# Editing a minibinder against ribosomal protein uL22

The target is the bacterial large ribosomal subunit protein uL22.

Target sequence: MEIQAITRYARMSPKKVREVANTITGRPALDAVDLLTIIPRKSARLINKTLKSAIANAENNNNLSADGLKVKFAIVEQGPVLKRFKAGARGTAKPRRKKMSHIRIVLTDGSDKN

Starting binder sequence: QEEEEEEELEEYYDKRFETMVEYYYILLELYAEEEKEDEEEDEEEDEDEEETKEEREEQYEEAMRLLMKMMAKFPRKYRKAFKEIIQQ

A model of the two together, with the target as the first chain:
């Protein structure tokens, strides 16, 4: 059984978010929460929030225990690009592109065949 | 029966210790990635952060202190082994 939670339109680069998301793939959900708490990155906080939402979905909607959950996938997709400006030389505006991310956390209940 | 409990407890700490070592290497790798990103500079603008390199270094030192605090709950042989690993 798979349970998911999604955070869309995160104002963070997909590259930076993937670096953290890759650290939790395959880990028990509660270990992932602990690891993300230790990592001193803004993206780790947001990923942890999404992970906790997926855990809550499993507990509240599917009557699963958090102890039995593993992170099956932590997928980061590129969202829309925001156009922003930064002050340039001689007071001109310098265009900037700010990438956004969509974060998808998929948990499994650890159903074993053997 | 007491030997079975001791074996189960030792196996528990062995697995937990492996996890703590993994956390250490993950922190090292993430810190190295941030130094590389600072050279490129294109990722700092996407997060709207004011962090300097010195503040980021302090944050990772604090993360290491938290990891060492988690290790304090381990039996002495694991704490000693962990200190040897991080001093390499």

Every structure and change in binding described here is computed, not measured.

## Y23R and Q59M

Q: Binder Y23 hydrogen-bonds to the backbone of target D31 and rests against target L35 and I38, while binder Q59 touches target P40. Is Y23R with Q59M bad news for binding?

A: Yes, predicted binding suffers badly, and the mutant has no reliable pose. Arginine may be a poor substitute for a ring on this hydrophobic patch, though Q59M could also contribute.

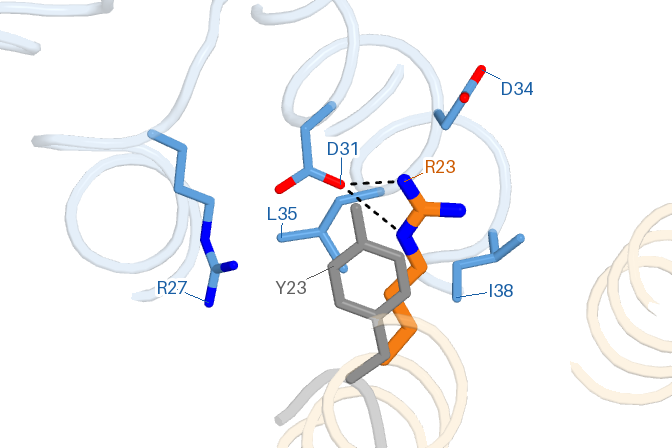
Y23R near target D31, L35 and I38, with the old side chain gray, the new one orange and target residues blue. The close-ups each come from a single predicted structure, whose polar contacts are dashed; some don't hold up in repeat predictions, and the text doesn't count them.

## D48P and Y60W

Q: Binder loop residue D48 has no steady target contact, and Y60, on helix 2, leans on target P40. Can the D48P, Y60W mutant out-bind the parent?

A: No, it is predicted to fall far short, and its placement is uncertain. Proline may restrict the loop, or tryptophan may crowd target P40.

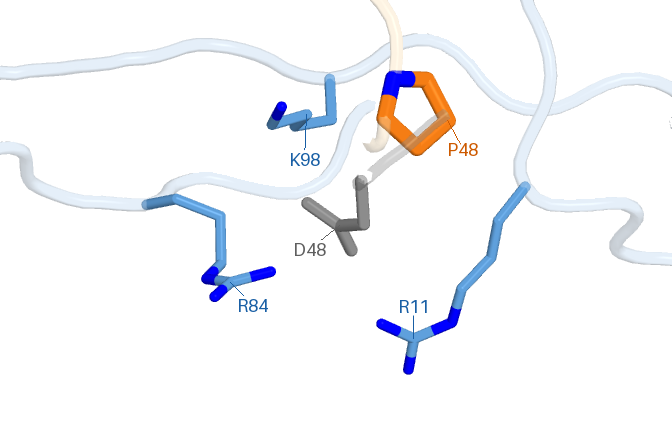
D48P with target R11, R84 and K98.

## E34L and E45A

Q: Binder E34 lies against target R41 and forms a salt bridge with it, while binder E45 grazes target K98. Which way do E34L and E45A shift affinity?

A: Sharply downward, the prediction says. No new contacts can be trusted, but leucine cannot keep the salt bridge, which is a plausible cost.

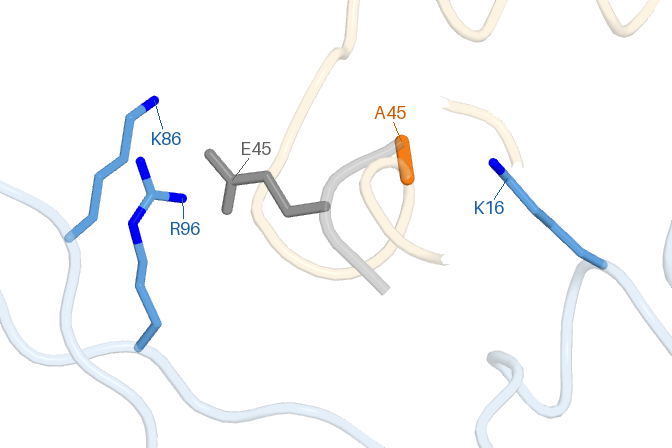
E45A, overlaid on the parent's pose, with target K16, K86 and R96.

## L30I and E37K

Q: Binder L30 nestles against target E19, T23 and I39, and its backbone hydrogen-bonds to target R41. Binder E37 sits near the like charge of target E19. How do L30I and E37K affect affinity?

A: Computed affinity drops steeply, with no dependable pose. Lysine should ease the repulsion, so suspicion falls on isoleucine's branching near the backbone, though neither edit is tested alone.

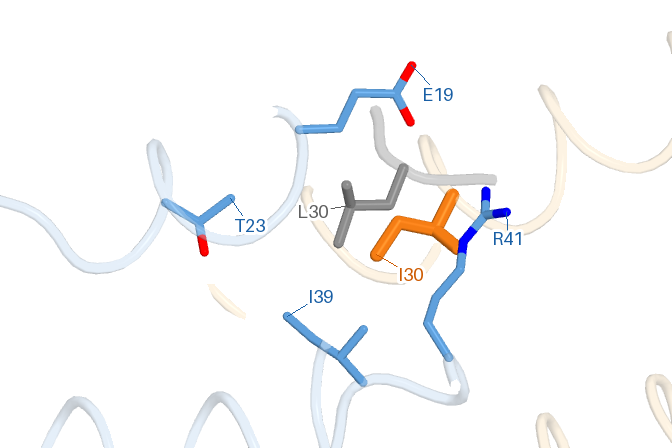
L30I among target E19, T23, I39 and R41.

## T19V and E45K

Q: Binder T19 makes no lasting target contact, and loop residue E45 only brushes target K98. Is the T19V, E45K mutant a weaker or stronger partner?

A: Stronger, by prediction, and it becomes the parent. V19 still has no steady contact, while the K45 backbone hydrogen-bonds to target K86. Binder A63 gains contact with target I38, and binder L30 loses target T23. A backbone bond does not require lysine, so the contacts leave the gain largely unexplained.

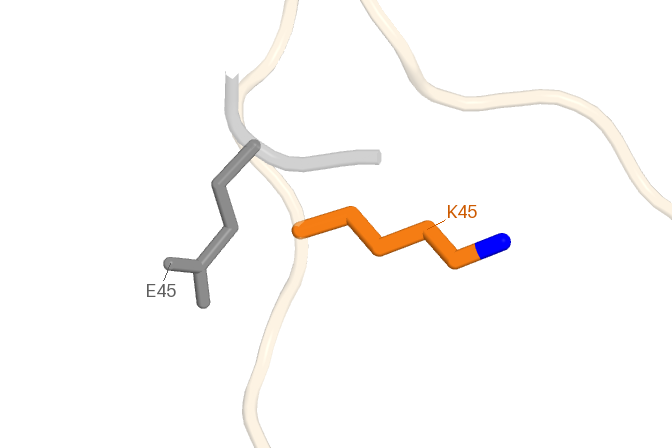
E45K, with the old binder overlaid on the new pose and no target residue close enough to draw.

## R16M and A63K

Q: Binder R16 forms a salt bridge with target D31, and binder A63 tucks against target I38 and P40. Do R16M and A63K spell trouble?

A: Yes, modelled binding is far weaker, and no convincing pose emerges. Methionine gives up the charge pair, and lysine may be too long and polar for alanine's spot.

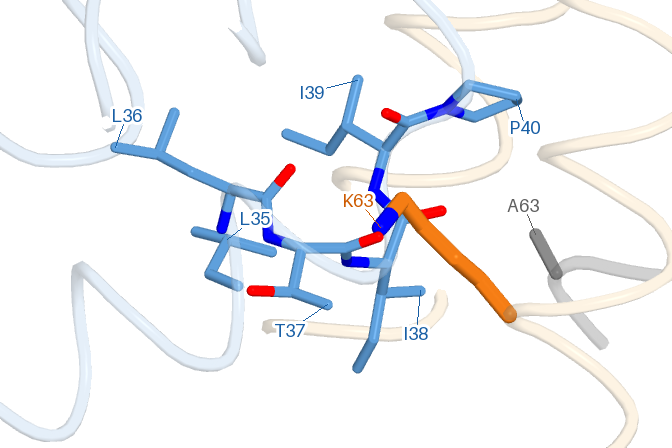
A63K, overlaid on the parent's pose, with target residues L35 through P40.

## E40W and L67F

Q: Binder E40 has no regular partner on the target, and binder L67 just reaches target I38. Can E40W with L67F beat the parent?

A: No, predicted binding is far weaker and the pose is unresolved. The old contacts are too sparse to explain this, though the added bulk may disturb the binder's own packing.

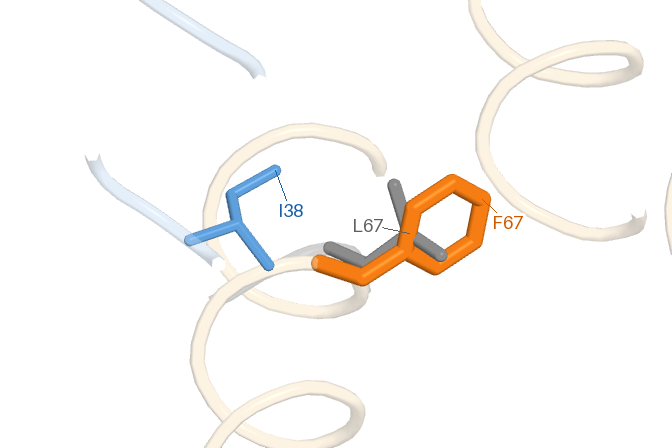
L67F beside target I38.

## Y23M and K53P

Q: Binder Y23 contacts target L35, I38 and the D31 backbone, while binder K53 has no steady contact. Where do Y23M and K53P send affinity?

A: Far downward in the prediction, with no trustworthy pose. Methionine lacks tyrosine's ring and hydroxyl, and proline may disturb helix 2. Either could account for the loss.

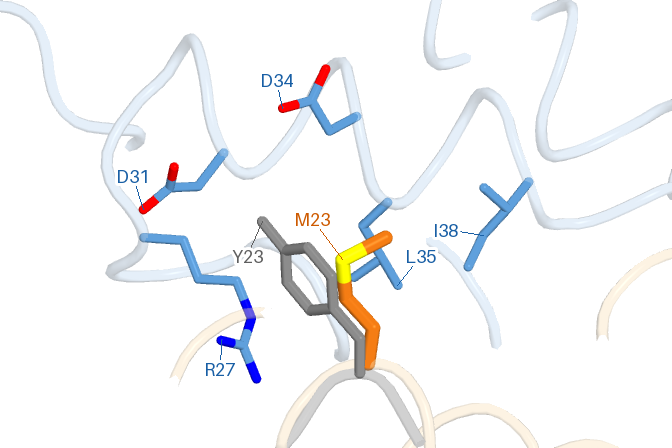
Y23M near target D31, L35 and I38.

## R16W and E34V

Q: Binder R16 and E34 form salt bridges with target D31 and R41, respectively. What do R16W and E34V do to affinity?

A: Expected affinity decreases greatly, and the mutant cannot be placed reliably. Both replacements are uncharged, so the loss of these bridges along helix 1 is a likely cause.

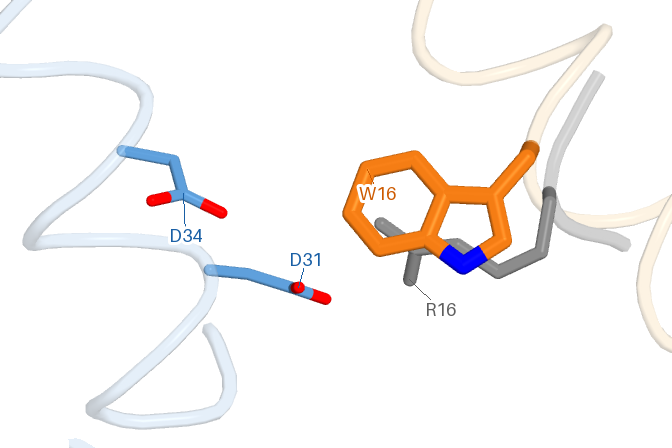
R16W, overlaid on the parent's pose, with target D31 and D34.

## R16T and E49H

Q: Binder R16 pairs with target D31, and in this parent E49 forms a salt bridge with target K16. Do R16T and E49H make a weaker or stronger partner?

A: A much weaker one, as modelled, with an uncertain pose. Threonine and a mostly neutral histidine probably cannot replace those charge pairs.

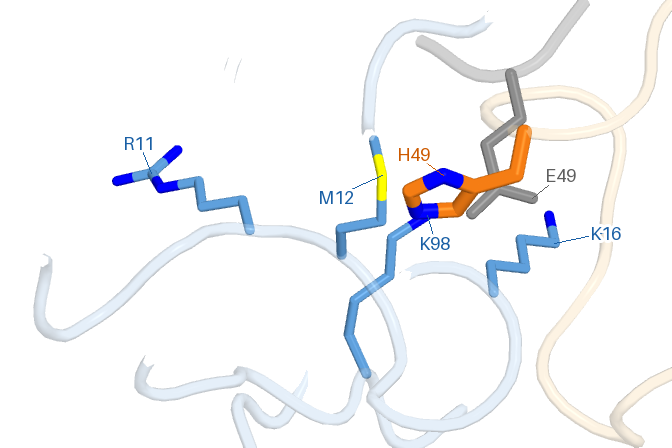
E49H with target R11, M12, K16 and K98.

## I26M and E44F

Q: Binder I26 fits against target T23 and L35, while binder E44 skims target K86. Is I26M with E44F bad news?

A: Yes, predicted binding suffers heavily, and no clear pose results. Flexible methionine may fit less snugly than isoleucine, or phenylalanine may not suit the highly charged loop.

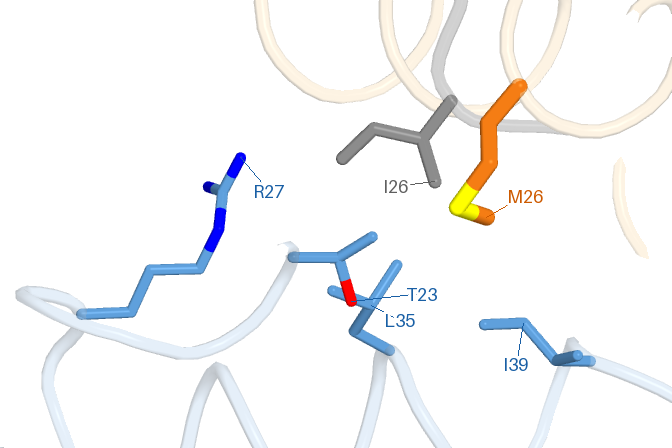
I26M among target T23, R27, L35 and I39.

## I26T and Q59I

Q: Binder I26 touches target T23 and L35, and binder Q59 meets target P40. Can the I26T, Q59I mutant out-bind the parent?

A: No, its computed binding falls well short, leaving its contacts in doubt. Threonine keeps isoleucine's branching but is smaller and polar, which may weaken packing against target L35. Any cost of Q59I cannot be separated out.

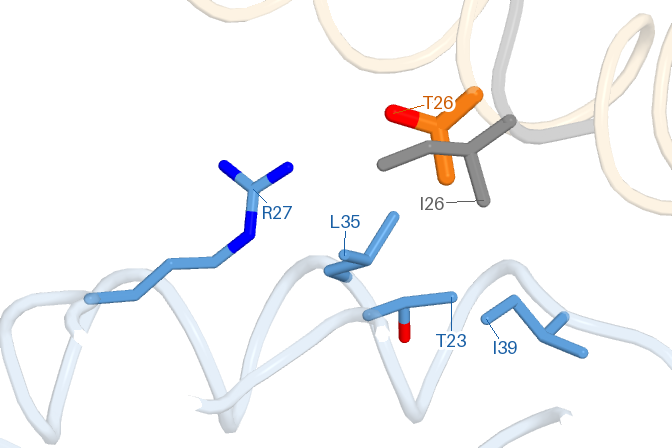
I26T among target T23, R27, L35 and I39.

## I26Q and E49W

Q: Binder I26 sits against target T23 and L35, and binder E49 pairs with target K16. In which direction do I26Q and E49W move affinity?

A: Steeply downward, by prediction, again without a reliable pose. Tryptophan forfeits a salt bridge. Methionine, threonine and glutamine at binder position 26 all accompany large losses, suggesting that both shape and hydrophobicity matter there.

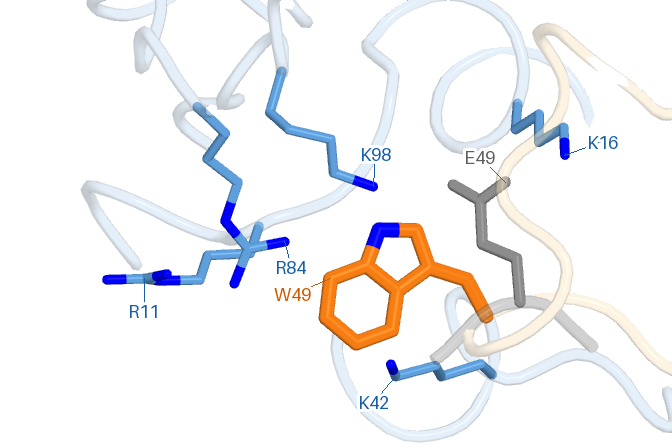
E49W, overlaid on the parent's pose, with target residues including K16 and K42.

## L27Y and E34W

Q: Binder L27 presses against target I38 and I39, and binder E34 forms a salt bridge alongside target R41. What is the effect of L27Y and E34W?

A: Modelled affinity decreases sharply, and the binding geometry is unclear. Tyrosine may overfill leucine's space, and this mutant, like those with E34L and E34V, gives up the bridge.

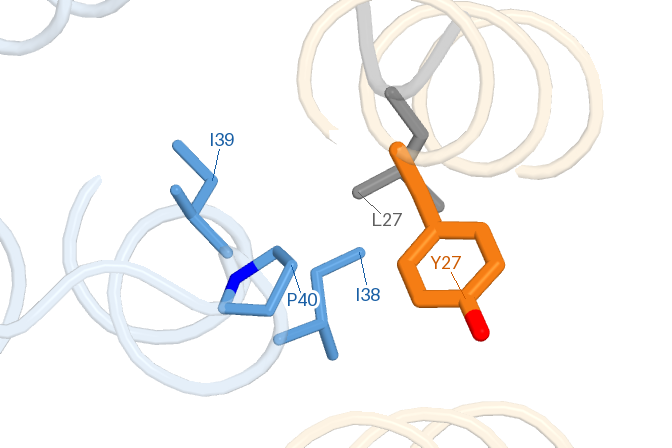
L27Y beside target I38, I39 and P40.

## E33L and E37D

Q: Binder E33 and E37 both lie near the like charge of target E19, with E33 touching it. Is the E33L, E37D mutant a weaker or stronger partner?

A: Stronger, the prediction says, and both edits carry forward. L33 keeps the contact with target E19 without the negative charge. D37 remains near that glutamate but forms a salt bridge with target K15, as does binder E40. Binder L30 also regains target T23. Less repulsion and the new bridges probably both help.

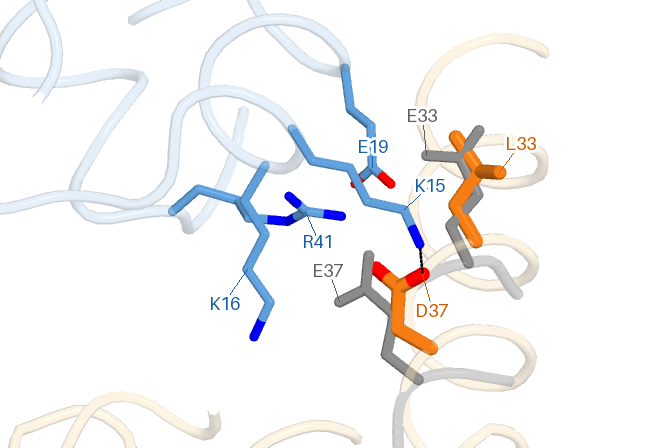
E37D and E33L with target K15, K16, E19 and R41.

## E51R and Q59D

Q: Binder loop residue E51 has no steady contact, and Q59 rests on target P40. Do E51R and Q59D hurt binding?

A: No, predicted binding rises, and both edits are kept. R51 hydrogen-bonds to the backbone of target P40, despite the nearby positive charge of target R41, and D59 still touches that proline. Target I38 gains binder L66 while losing binder A63 and M70. Arginine's reach may help anchor the loop, but neither edit can take sole credit.

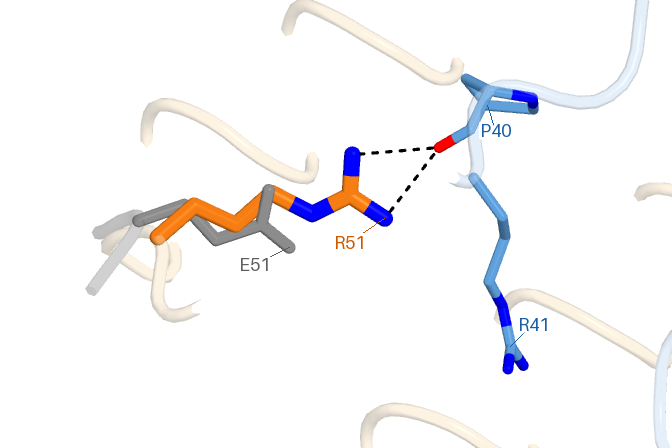
E51R with target P40 and R41.

## The resulting design

The best design carries T19V, E33L, E37D, E45K, E51R and Q59D. It is predicted to bind far better than the start, and its interface is modelled with confidence.

Final binder sequence: QEEEEEEELEEYYDKRFEVMVEYYYILLELYALEEKDDEEEDEEKDEDEERTKEEREEDYEEAMRLLMKMMAKFPRKYRKAFKEIIQQ

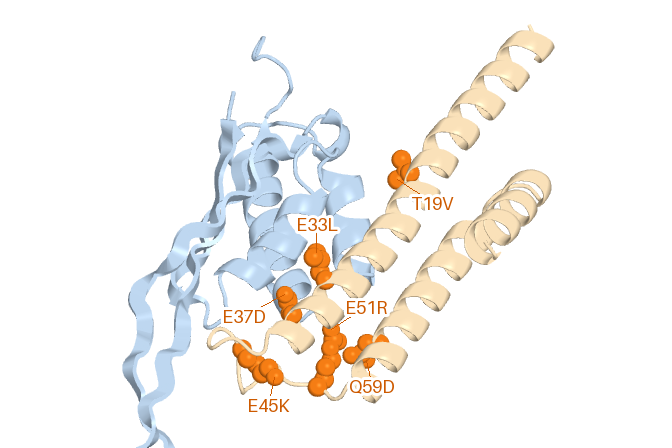
The final complex, with the target pale blue, the binder pale orange and the changed side chains as orange spheres.

## What uL22 wants from a binder

Because the edits come in pairs, preferences at single positions are inferences. The predictions favor a closely fitted hydrophobic center on helix 1: aromatic Y23 and aliphatic I26, L27 and L30, which together cover target T23, L35, I38 and I39. On helix 2, D59, Y60 and the small A63 meet target P40, and L66 meets target I38.

Around that center, they favor complementary charges: binder R16 with target D31, binder E22 with target R27, binder E34 with target R41, and binder D37 and E40 with target K15. Uncharged binder L33 appears to suit target E19, and binder R51 offers a long hydrogen-bond donor to the backbone of target P40.

The predictions argue against trading salt bridges for neutral residues, reshaping the central side chains even conservatively, and adding bulk or charge where the binder already fits the target's hydrophobic patch.